# Side-chain recognition between a minibinder and an Rrf2 family regulator

The target was an Rrf2 family transcriptional regulator from Chloroflexota, possibly a single domain of it: MHVPIKVDYGVRALIDLAMYGEDGRFVRAADTSRRAVIPQPYLAQVFHTMRKSGLVNSTRGPGGGHSLAMPADQIRLSKVVDCLDSSENLMECLDNTSFCVHCPDCAQREVWRSIEDAVFGILDSITIDQLVKETKAKKDLTLFKSEISLSI

The starting design was a helical minibinder of 72 residues: SEEYGITREELEEIMEELGELADESDDAEEALNIAFDLFEAAMRGDDRKVRRLARKLYRLVEKVERKQRRQQ

The predicted pose of the binder on its target:
């Protein structure tokens, strides 16, 4: 299983907005691009899609940018994946029965659906706020290790 | 190098232009999504998918450009 690049970039962008756009301040796309290592045209597409889905607010012009449209603890990864991932199922038969001429038996289909449900359940349990907290904790540990190294 | 000769820089420029049109043109929004999928396919080294998406992208960009010319 691989994470689509669009989903990866969307999650990075939302974490950046949560960390640097506290109190609803707009964050410049160029700053998010630099910090999250996302090329600007691709970040613009990701913000466009997330704005249409209600995850991000956007303002044009000087002093403009992006902000979270809701608190980070209300943004579930399941919503981000649903917003940004056009490929939703392991089995095409569930979405397009006209092309499913070699569909496996019902038992096998039930297994793959059960796997998809389990994956969704995990994604639905994780919020952007949780990822922000983990990111901050990792940065603090890195700075601590650097200070210890310099003491020699 | 690709059969259609698109560089990463050219793809990014196309995406910027399409992004300006995406709110008012369904074709431009579709083209932008194809451009992103092309970028991902290129990063994964999927040359067959890159060729297919590049052809689809150029056809749709040409369609968008024709509509823009007629509006002028």
């Amino acid at each position: 299983m691989h994470v689509p690049i669009k989903v990866d970039y969307g999650v990075r962008a939302l974490i950046d907005l949560a960390m640097y756009g506290e109190d609803g301040r707009f964050v410049r796309a160029a700053d998010t691009s630099r910090r999250a290592v996302i090329p600007q045209p691709y970040l613009a597409q990701v913000f466009h899609t997330m704005r249409k889905s209600g995850l991000v607010n956007s303002t044009r012009g000087p002093g403009g940018g992006h902000s979270l449209a809701m608190p980070a603890d209300q943004i579930r990864l399941s919503k981000v994946v649903d917003c940004l991932d056009s490929s939703e199922n392991l089995m095409e038969c569930l979405d397009n029965t006209s092309f499913c001429v070699h569909c496996p038996d019902c038992a096998q289909r039930e297994v793959w659906r059960s796997i998809e449900d389990a994956v969704f359940g995990i994604l639905d349990s994780i919020t952007i706020d949780q990822l922000v907290k983990e990111t901050k904790a990792k940065k603090d540990l890195t700075l601590f290790k650097s200070e210890i190294s310099l003491s020699i | 190098s690709e059969e259609y000769g698109i560089t990463r820089e050219e793809l990014e420029e196309i995406m910027e232009e399409l992004g300006e049109l995406a709110d008012e043109s369904d074709d431009a929004e579709e083209a932008l999504n194809i451009a992103f999928d092309l970028f991902e396919a290129a990063m994964r080294g999927d040359d067959r998918k890159v060729r297919r998406l590049a052809r689809k992208l150029y056809r749709l960009v040409e369609k968008v450009e024709r509509k823009q010319r007629r509006q002028q």

The site on the target comprised an N-terminal stretch from His2 to Tyr9, a largely helical stretch from Pro39 to Lys52, and loop residues Ser87 and Asn89. All structures and binding effects described here, however plausible, were computed and not measured. Every replacement was made in the binder, and each mutant was compared with the parent sequence, meaning the best design up to that point.

1. The p.Phe36Leu/p.Arg44Tyr mutant was predicted to bind more weakly than the parent sequence and was set aside. In the binder's second helix, it exchanged an aromatic ring for a smaller branched chain, and a positive charge for a phenol. Neither design could be placed confidently on the target, so contacts offered no explanation.

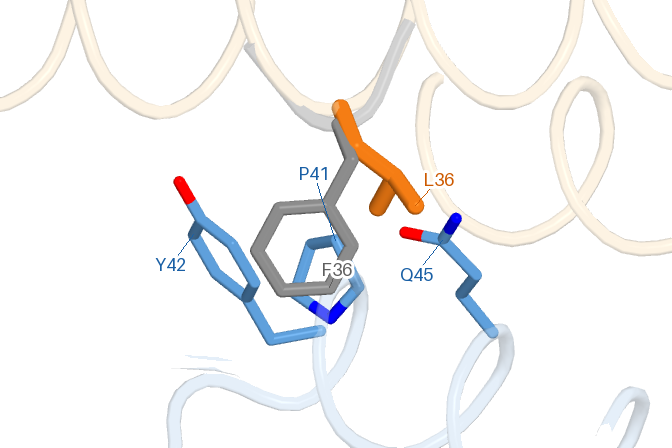
The p.Phe36Leu site near target Pro41, Tyr42 and Gln45, with the old binder laid onto the new pose, the old side chain gray, the new one orange and target residues blue. The close-ups each come from a single predicted structure, whose polar contacts are dashed; some don't hold up in repeat predictions, and the text doesn't count them.

2. Consider p.Ala22Val/p.Arg44Tyr. Its predicted affinity was raised, and it became the parent sequence. A defined pose emerged, in which binder Val22, in the loop after the first helix, rested against target His48. Binder Tyr44 lay against target His2 and hydrogen-bonded to the backbone of target Val3. Both residues offered nonpolar surface for packing, but their contributions could not be separated.

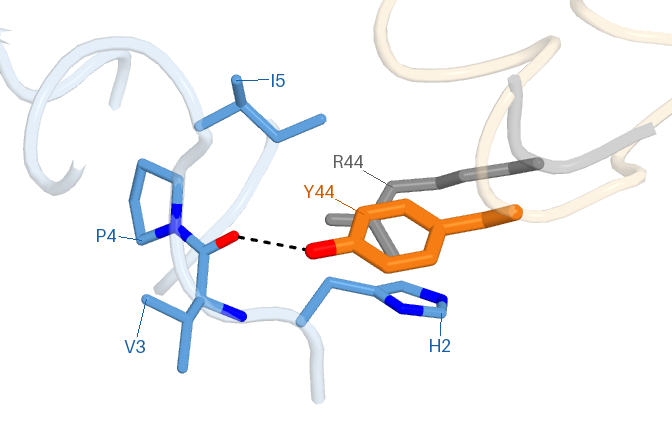
The p.Arg44Tyr site with target His2, Val3, Pro4 and Ile5.

3. In the model, p.Glu12Ile/p.Phe36Leu seemed strongly unfavorable to binding and was not kept. Binder Glu12, in the first helix, had leaned on target Pro41 and Tyr42. Binder Phe36 had nestled among target Ile5, Lys6, Tyr9, Tyr42, Gln45 and Val46, bridging the main stretches of the site. The mutant lacked a reliable pose, perhaps because leucine could not fill the ring's place, although the other replacement may also have contributed.

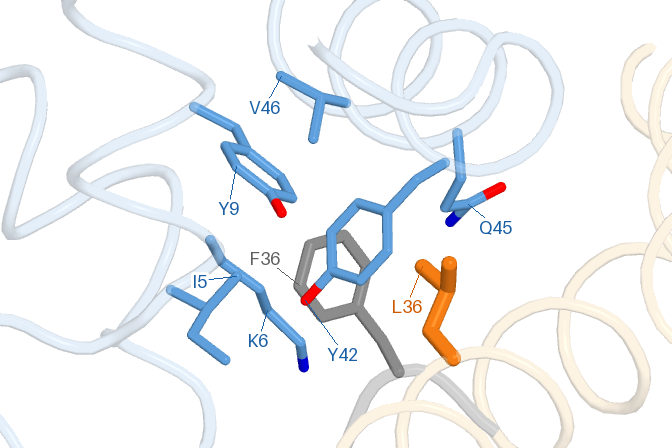
The p.Phe36Leu site with target Ile5, Lys6, Tyr9, Tyr42, Gln45 and Val46.

4. By calculation, p.Glu16Phe/p.Glu29Thr/p.Glu40Phe appeared to compromise binding severely and was discarded. Binder Glu16 had touched target Pro41. In the second helix, binder Glu29 had formed a salt bridge with target Lys52, while binder Glu40 had packed against target Pro4 and Ile5 and hydrogen-bonded to the Ile5 backbone. No convincing pose remained. Threonine cannot form a salt bridge, and a phenyl ring cannot take over a carboxylate's hydrogen bond, so either change could have mattered.

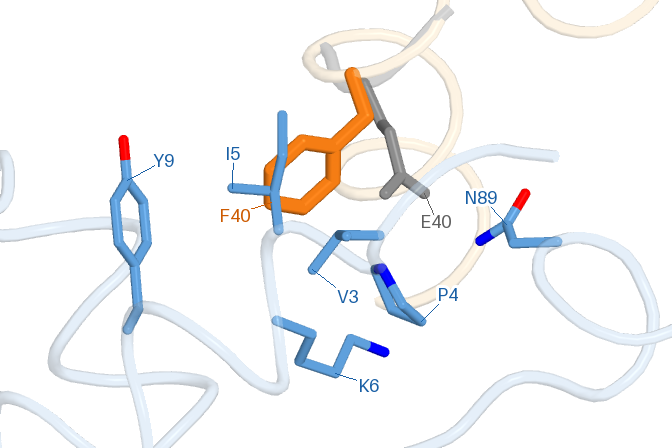
The p.Glu40Phe site near target Pro4, Ile5 and Lys6, with the mutant laid onto the earlier design's pose.

5. The predicted result for p.Glu12Phe/p.Tyr44Trp was a loss, and the parent sequence stood. Binder Glu12 had met target Pro41 and Tyr42, and binder Tyr44 had met target His2 and Val3. With bulkier side chains at both positions, the pose became uncertain. Crowding or removal of the tyrosine hydroxyl were possible causes.

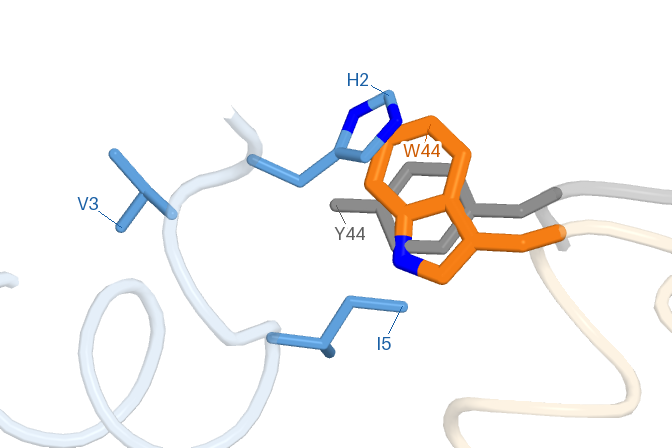
The p.Tyr44Trp site with target His2, Val3 and Ile5.

6. For p.Phe39His/p.Glu40Asp, modelled binding was far stronger, and this mutant became the parent sequence. Binder His39 preserved the phenylalanine's packing against target Ile5, Tyr9 and Tyr42 while adding a hydrogen bond to Tyr9. Binder Asp40 gave up contact with target Pro4, kept the packing and backbone bond at target Ile5, and gained a hydrogen bond to target His2. Binder Met43 lost touch with target Ile5. A polar ring and a shorter acid probably matched the hydrogen-bonding groups here better, though neither was tested alone.

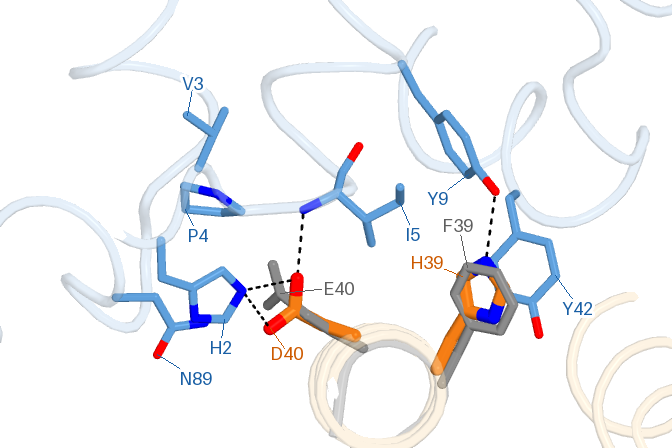
The p.Phe39His/p.Glu40Asp sites with target His2, Ile5, Tyr9 and Tyr42.

7. With p.Phe36Leu/p.Asp40Glu, predicted affinity was sharply lowered, and the mutant was dropped. Binder Leu36 touched target Lys6, Pro41, Tyr42 and Gln45, and its backbone bonded to Tyr42, but it missed target Ile5, Tyr9 and Val46, which the ring had reached. Binder Glu40 still packed on target Ile5 without the aspartate's hydrogen bonds. Binder Glu12 and His39 also lost packing. New contacts elsewhere, including a salt bridge from binder Asp37 to target Lys6, apparently did not compensate.

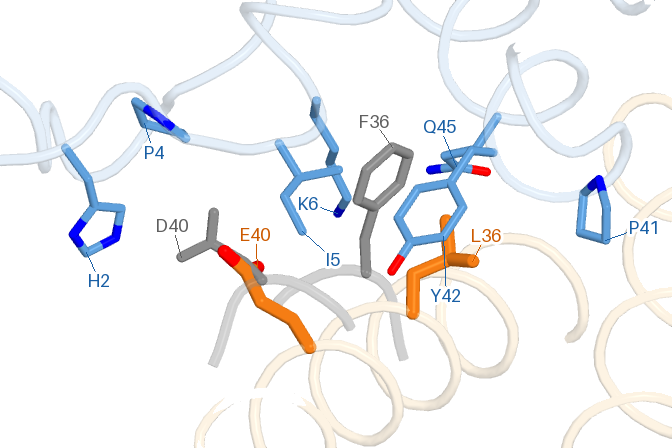
The p.Phe36Leu/p.Asp40Glu sites with target His2, Ile5, Lys6, Pro41, Tyr42 and Gln45.

8. Placed in the parent sequence, p.Asn33Val/p.His39Ser was computed to be highly unfavorable to binding and was rejected. Binder Asn33 had hydrogen-bonded to target Lys6, which a valine side chain cannot do. Serine was probably too small to reproduce the packing and hydrogen bond of binder His39 at target Tyr9. No dependable pose was found to test either explanation.

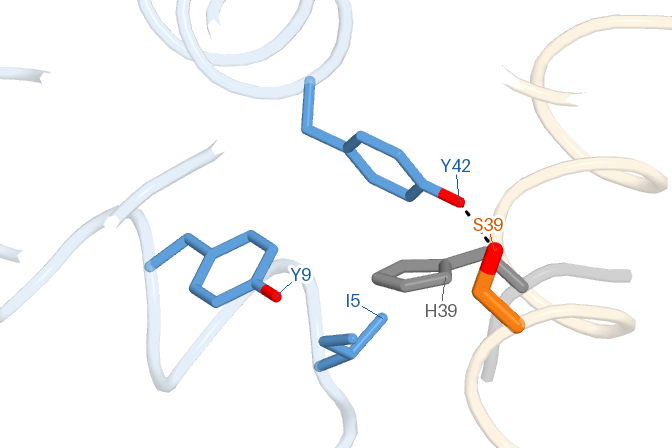
The p.His39Ser site with target Ile5, Tyr9 and Tyr42.

9. In the predictions, p.Glu16Arg/p.Asp23Glu/p.Leu32Ala appeared to boost binding, and all three were carried into a new parent sequence. In the binder's loop, Glu23 kept the aspartate's salt bridge to target Arg51 and added a hydrogen bond to target His48, plausibly through its longer reach. Binder Arg16 and Ala32 retained their predecessors' packing against target Pro41 and Gln45, respectively, while binder Glu12 lost contact with Pro41. The added bond was a possible source of the gain, but no mutant isolated it.

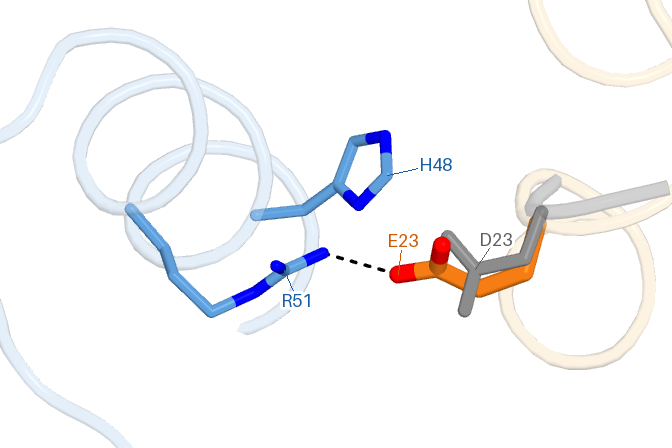
The p.Asp23Glu site with target His48 and Arg51.

10. The computed verdict on p.Glu29Trp/p.Tyr44Leu was a large loss, so it was not adopted. Binder Trp29 merely packed on target His48, whereas the glutamate had hydrogen-bonded to it and paired with target Lys52. Binder Leu44 still touched target His2 but had no hydroxyl for the target Val3 backbone. Binder Phe36 also lost its packing on target Tyr9, and binder His39 its bond to that residue. Nonpolar contact seemed a poor substitute for these polar interactions.

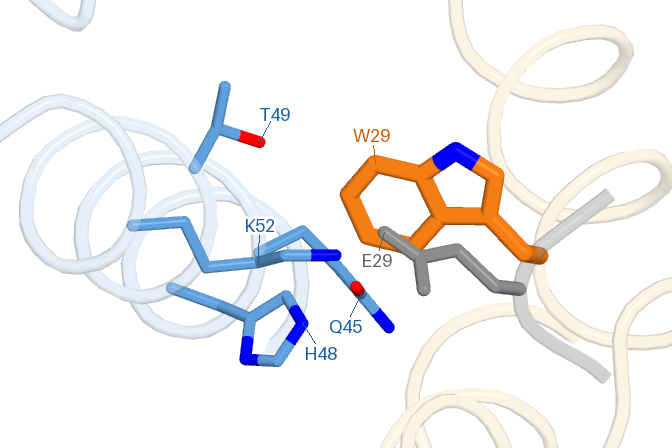
The p.Glu29Trp site with target Gln45, His48, Thr49 and Lys52.

11. The p.Phe36Met/p.Tyr58Arg mutant was expected to bind much more weakly and was set aside. It had no well-defined pose. Binder Tyr58, in the third helix, had made no lasting target contact, so suspicion fell on flexible methionine replacing the broad, rigid ring of binder Phe36. An effect of Arg58 on the binder's fold could not be excluded.

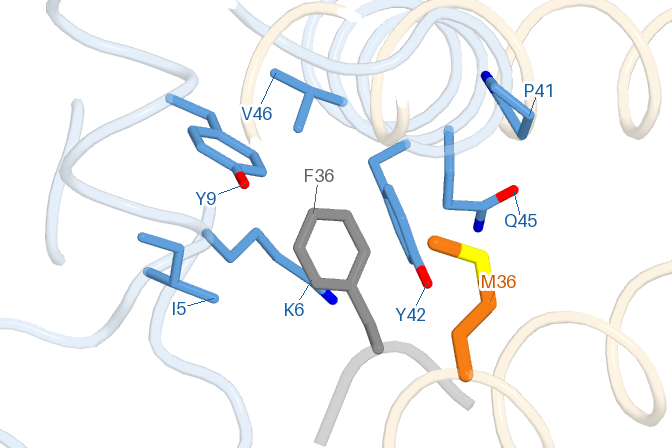
The p.Phe36Met site near target Ile5, Lys6, Tyr9, Tyr42, Gln45 and Val46, with the mutant laid onto the earlier design's pose.

12. Consider next p.Leu11Tyr/p.Arg16Gln/p.Asp37Asn. Its modelled affinity was greatly lowered, and the parent sequence stayed. Binder Tyr11 packed on target Tyr42, which leucine had only grazed, and binder Gln16 still met target Pro41. Binder Asn37 hydrogen-bonded to target Ser87 and Asn89, where aspartate had only brushed Ser87. Binder Met15 and Val22 gained backbone bonds, but Met15 left target Pro41, binder Glu12 left target Tyr42, and binder Glu23 lost its bond to target His48. These mixed changes did not clearly explain so large a decline.

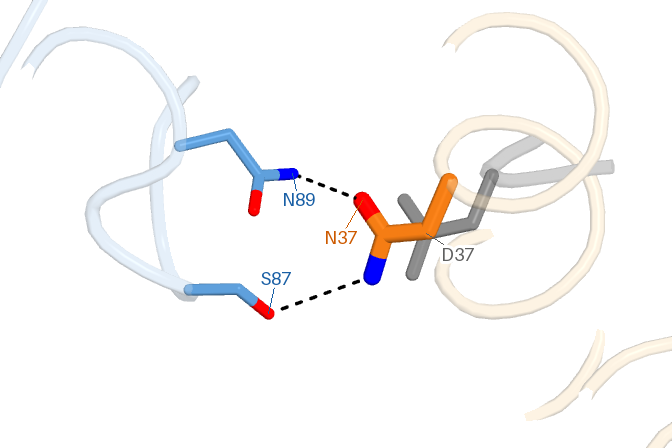
The p.Asp37Asn site with target Ser87 and Asn89.

13. According to the model, p.Glu12Leu/p.Asp40Glu was unfavorable to binding, and it was not retained. Binder Leu12 kept the glutamate's contact with target Tyr42 and added target Pro41. Binder Glu40 kept its packing and backbone bond at target Ile5 but lacked the hydrogen bond to target His2. That bond was also absent with glutamate in mutant 7, suggesting that the shorter acid fitted better.

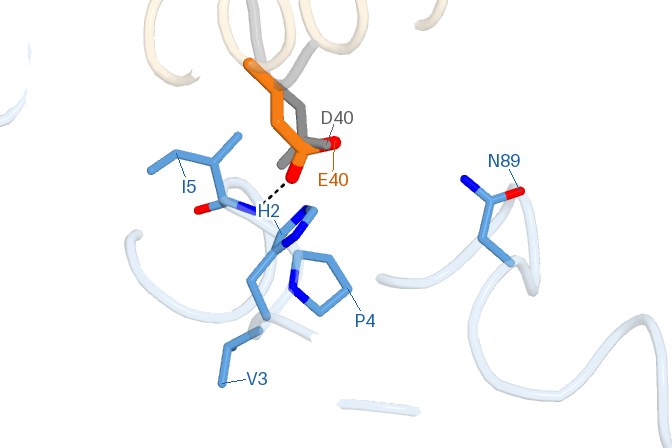
The p.Asp40Glu site with target His2, Val3, Pro4 and Ile5.

14. Computationally, p.Glu29Gln/p.Asn33Tyr appeared to compromise binding badly and was discarded. Glutamine removed the charge with which binder Glu29 had paired with target Lys52. Tyrosine put a bulky ring where binder Asn33 had bonded to target Lys6. Either change might have accounted for the absence of a trustworthy pose.

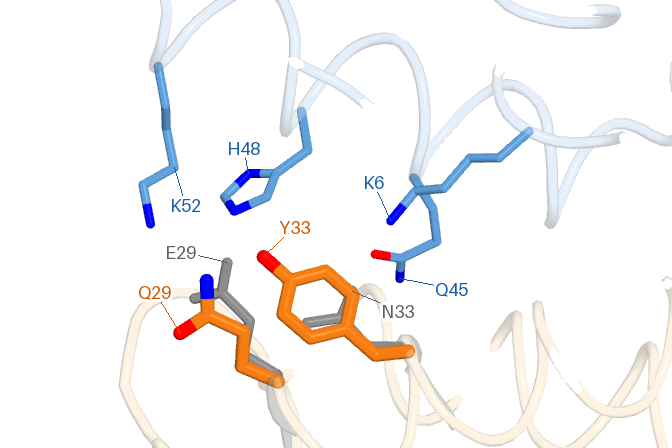
The p.Glu29Gln/p.Asn33Tyr sites with target Lys6, Gln45, His48 and Lys52.

15. The prediction for p.Arg16Lys/p.Glu23Asp/p.Lys49Glu was a heavy loss, leaving the parent sequence in place. Binder Arg16 had touched target Pro41, binder Glu23 had engaged target His48 and Arg51, and binder Lys49, in the third helix, had skimmed target Asn89. The mutant could not be placed reliably. Because Asp23 had been compatible with a defined pose in earlier parents, the old contacts did not readily explain this.

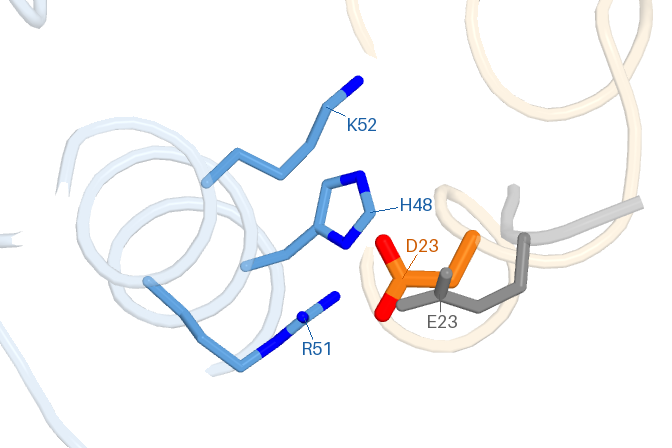
The p.Glu23Asp site near target His48, Arg51 and Lys52, with the mutant laid onto the earlier design's pose.

16. For p.Arg16Tyr/p.Asp37Ile, predicted binding was about on par with the parent sequence, which was kept. Binder Tyr16 packed on target Pro41 as arginine had. Binder Ile37, like the aspartate, made only glancing contact with target Ser87, and also brushed target Glu88. Both positions seemed tolerant. Binder Tyr44 lost its bond to the target Val3 backbone, suggesting that this bond was not essential.

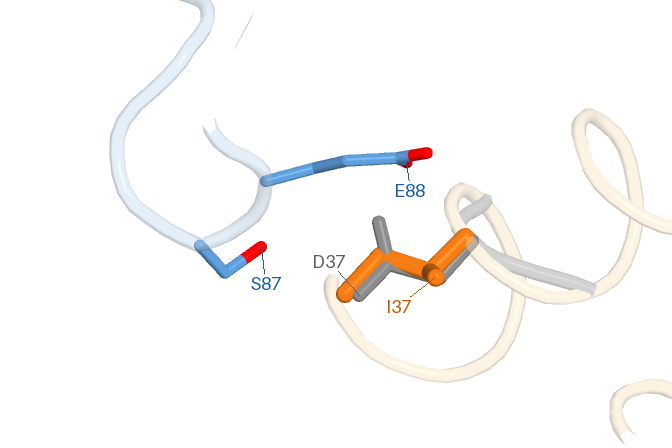
The p.Asp37Ile site with target Ser87 and Glu88.

17. With p.Glu12Asn/p.Val22Glu, computed affinity fell steeply, and the mutant was dropped. Binder Asn12 kept the packing on target Tyr42 and added a hydrogen bond to it, but binder Glu22 failed to maintain the valine's contact with target His48. Binder Glu23 and Glu29 lost their bonds to that histidine, and Glu23 its salt bridge to target Arg51, although binder Glu24 paired with target Lys52. Another acid in this already acidic loop may have dislodged it.

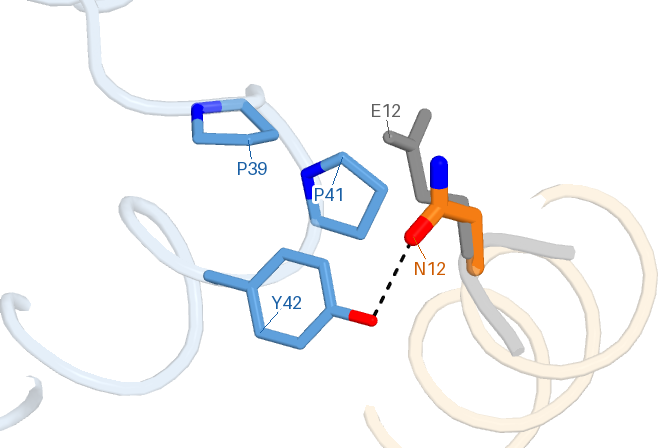
The p.Glu12Asn site with target Pro39, Pro41 and Tyr42.

18. In the model, p.Glu12Gln/p.Phe36Lys seemed very unfavorable to binding and was rejected. No credible pose remained. Glutamine was a modest change for binder Glu12, which had rested on target Tyr42. Lysine in place of binder Phe36 was the likelier cause, since it brought a positive charge to a largely nonpolar patch beside target Lys6.

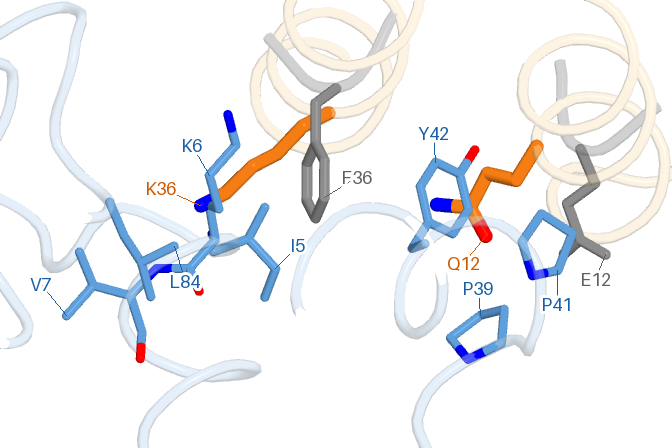
The p.Glu12Gln/p.Phe36Lys sites near target Ile5, Lys6, Pro41 and Tyr42, with the mutant laid onto the earlier design's pose.

The best design overall was mutant 9, which carried p.Glu16Arg/p.Ala22Val/p.Asp23Glu/p.Leu32Ala/p.Phe39His/p.Glu40Asp/p.Arg44Tyr. It had a confidently modelled interface and was predicted to bind far better than the starting design.

Its sequence was: SEEYGITREELEEIMRELGELVEESDDAEEAANIAFDLHDAAMYGDDRKVRRLARKLYRLVEKVERKQRRQQ

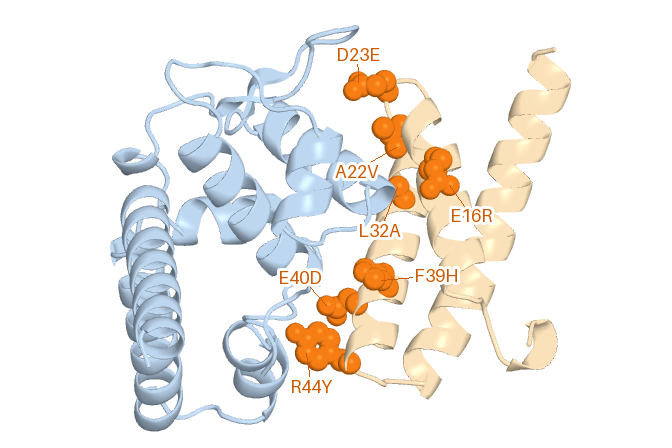
The whole final complex, with the target pale blue, the binder pale orange and side chains that differ from the start shown as orange spheres.

The predictions favored a binder whose second helix presented an aromatic core with polar partners around it, although every inference rested on combined replacements. At the center, they favored binder Phe36 in the patch formed by target Ile5, Lys6, Tyr9, Tyr42, Gln45 and Val46, and binder His39 as a hydrogen-bonding ring for target Tyr9. Toward the target's N-terminus, they favored the short acid Asp40 for target His2 and the Ile5 backbone, the phenol of Tyr44 against target His2, and the small amide Asn33 for target Lys6. At the other end, they favored nonpolar Val22 against target His48, with the long acids Glu23 and Glu29 bonding to that histidine and pairing with target Arg51 and Lys52, respectively. Binder Glu12, Met15, Arg16 and Ala32 completed the packing over target Pro41, Tyr42 and Gln45, and binder positions 16 and 37 allowed some variety.

The predictions disfavored mutants that replaced the ring at binder position 36, lengthened the acid at 40, neutralized 29, charged 22, or exchanged Glu12, Asn33, His39 or Tyr44. Added contacts at the margins did not make up for disturbing this arrangement in the models.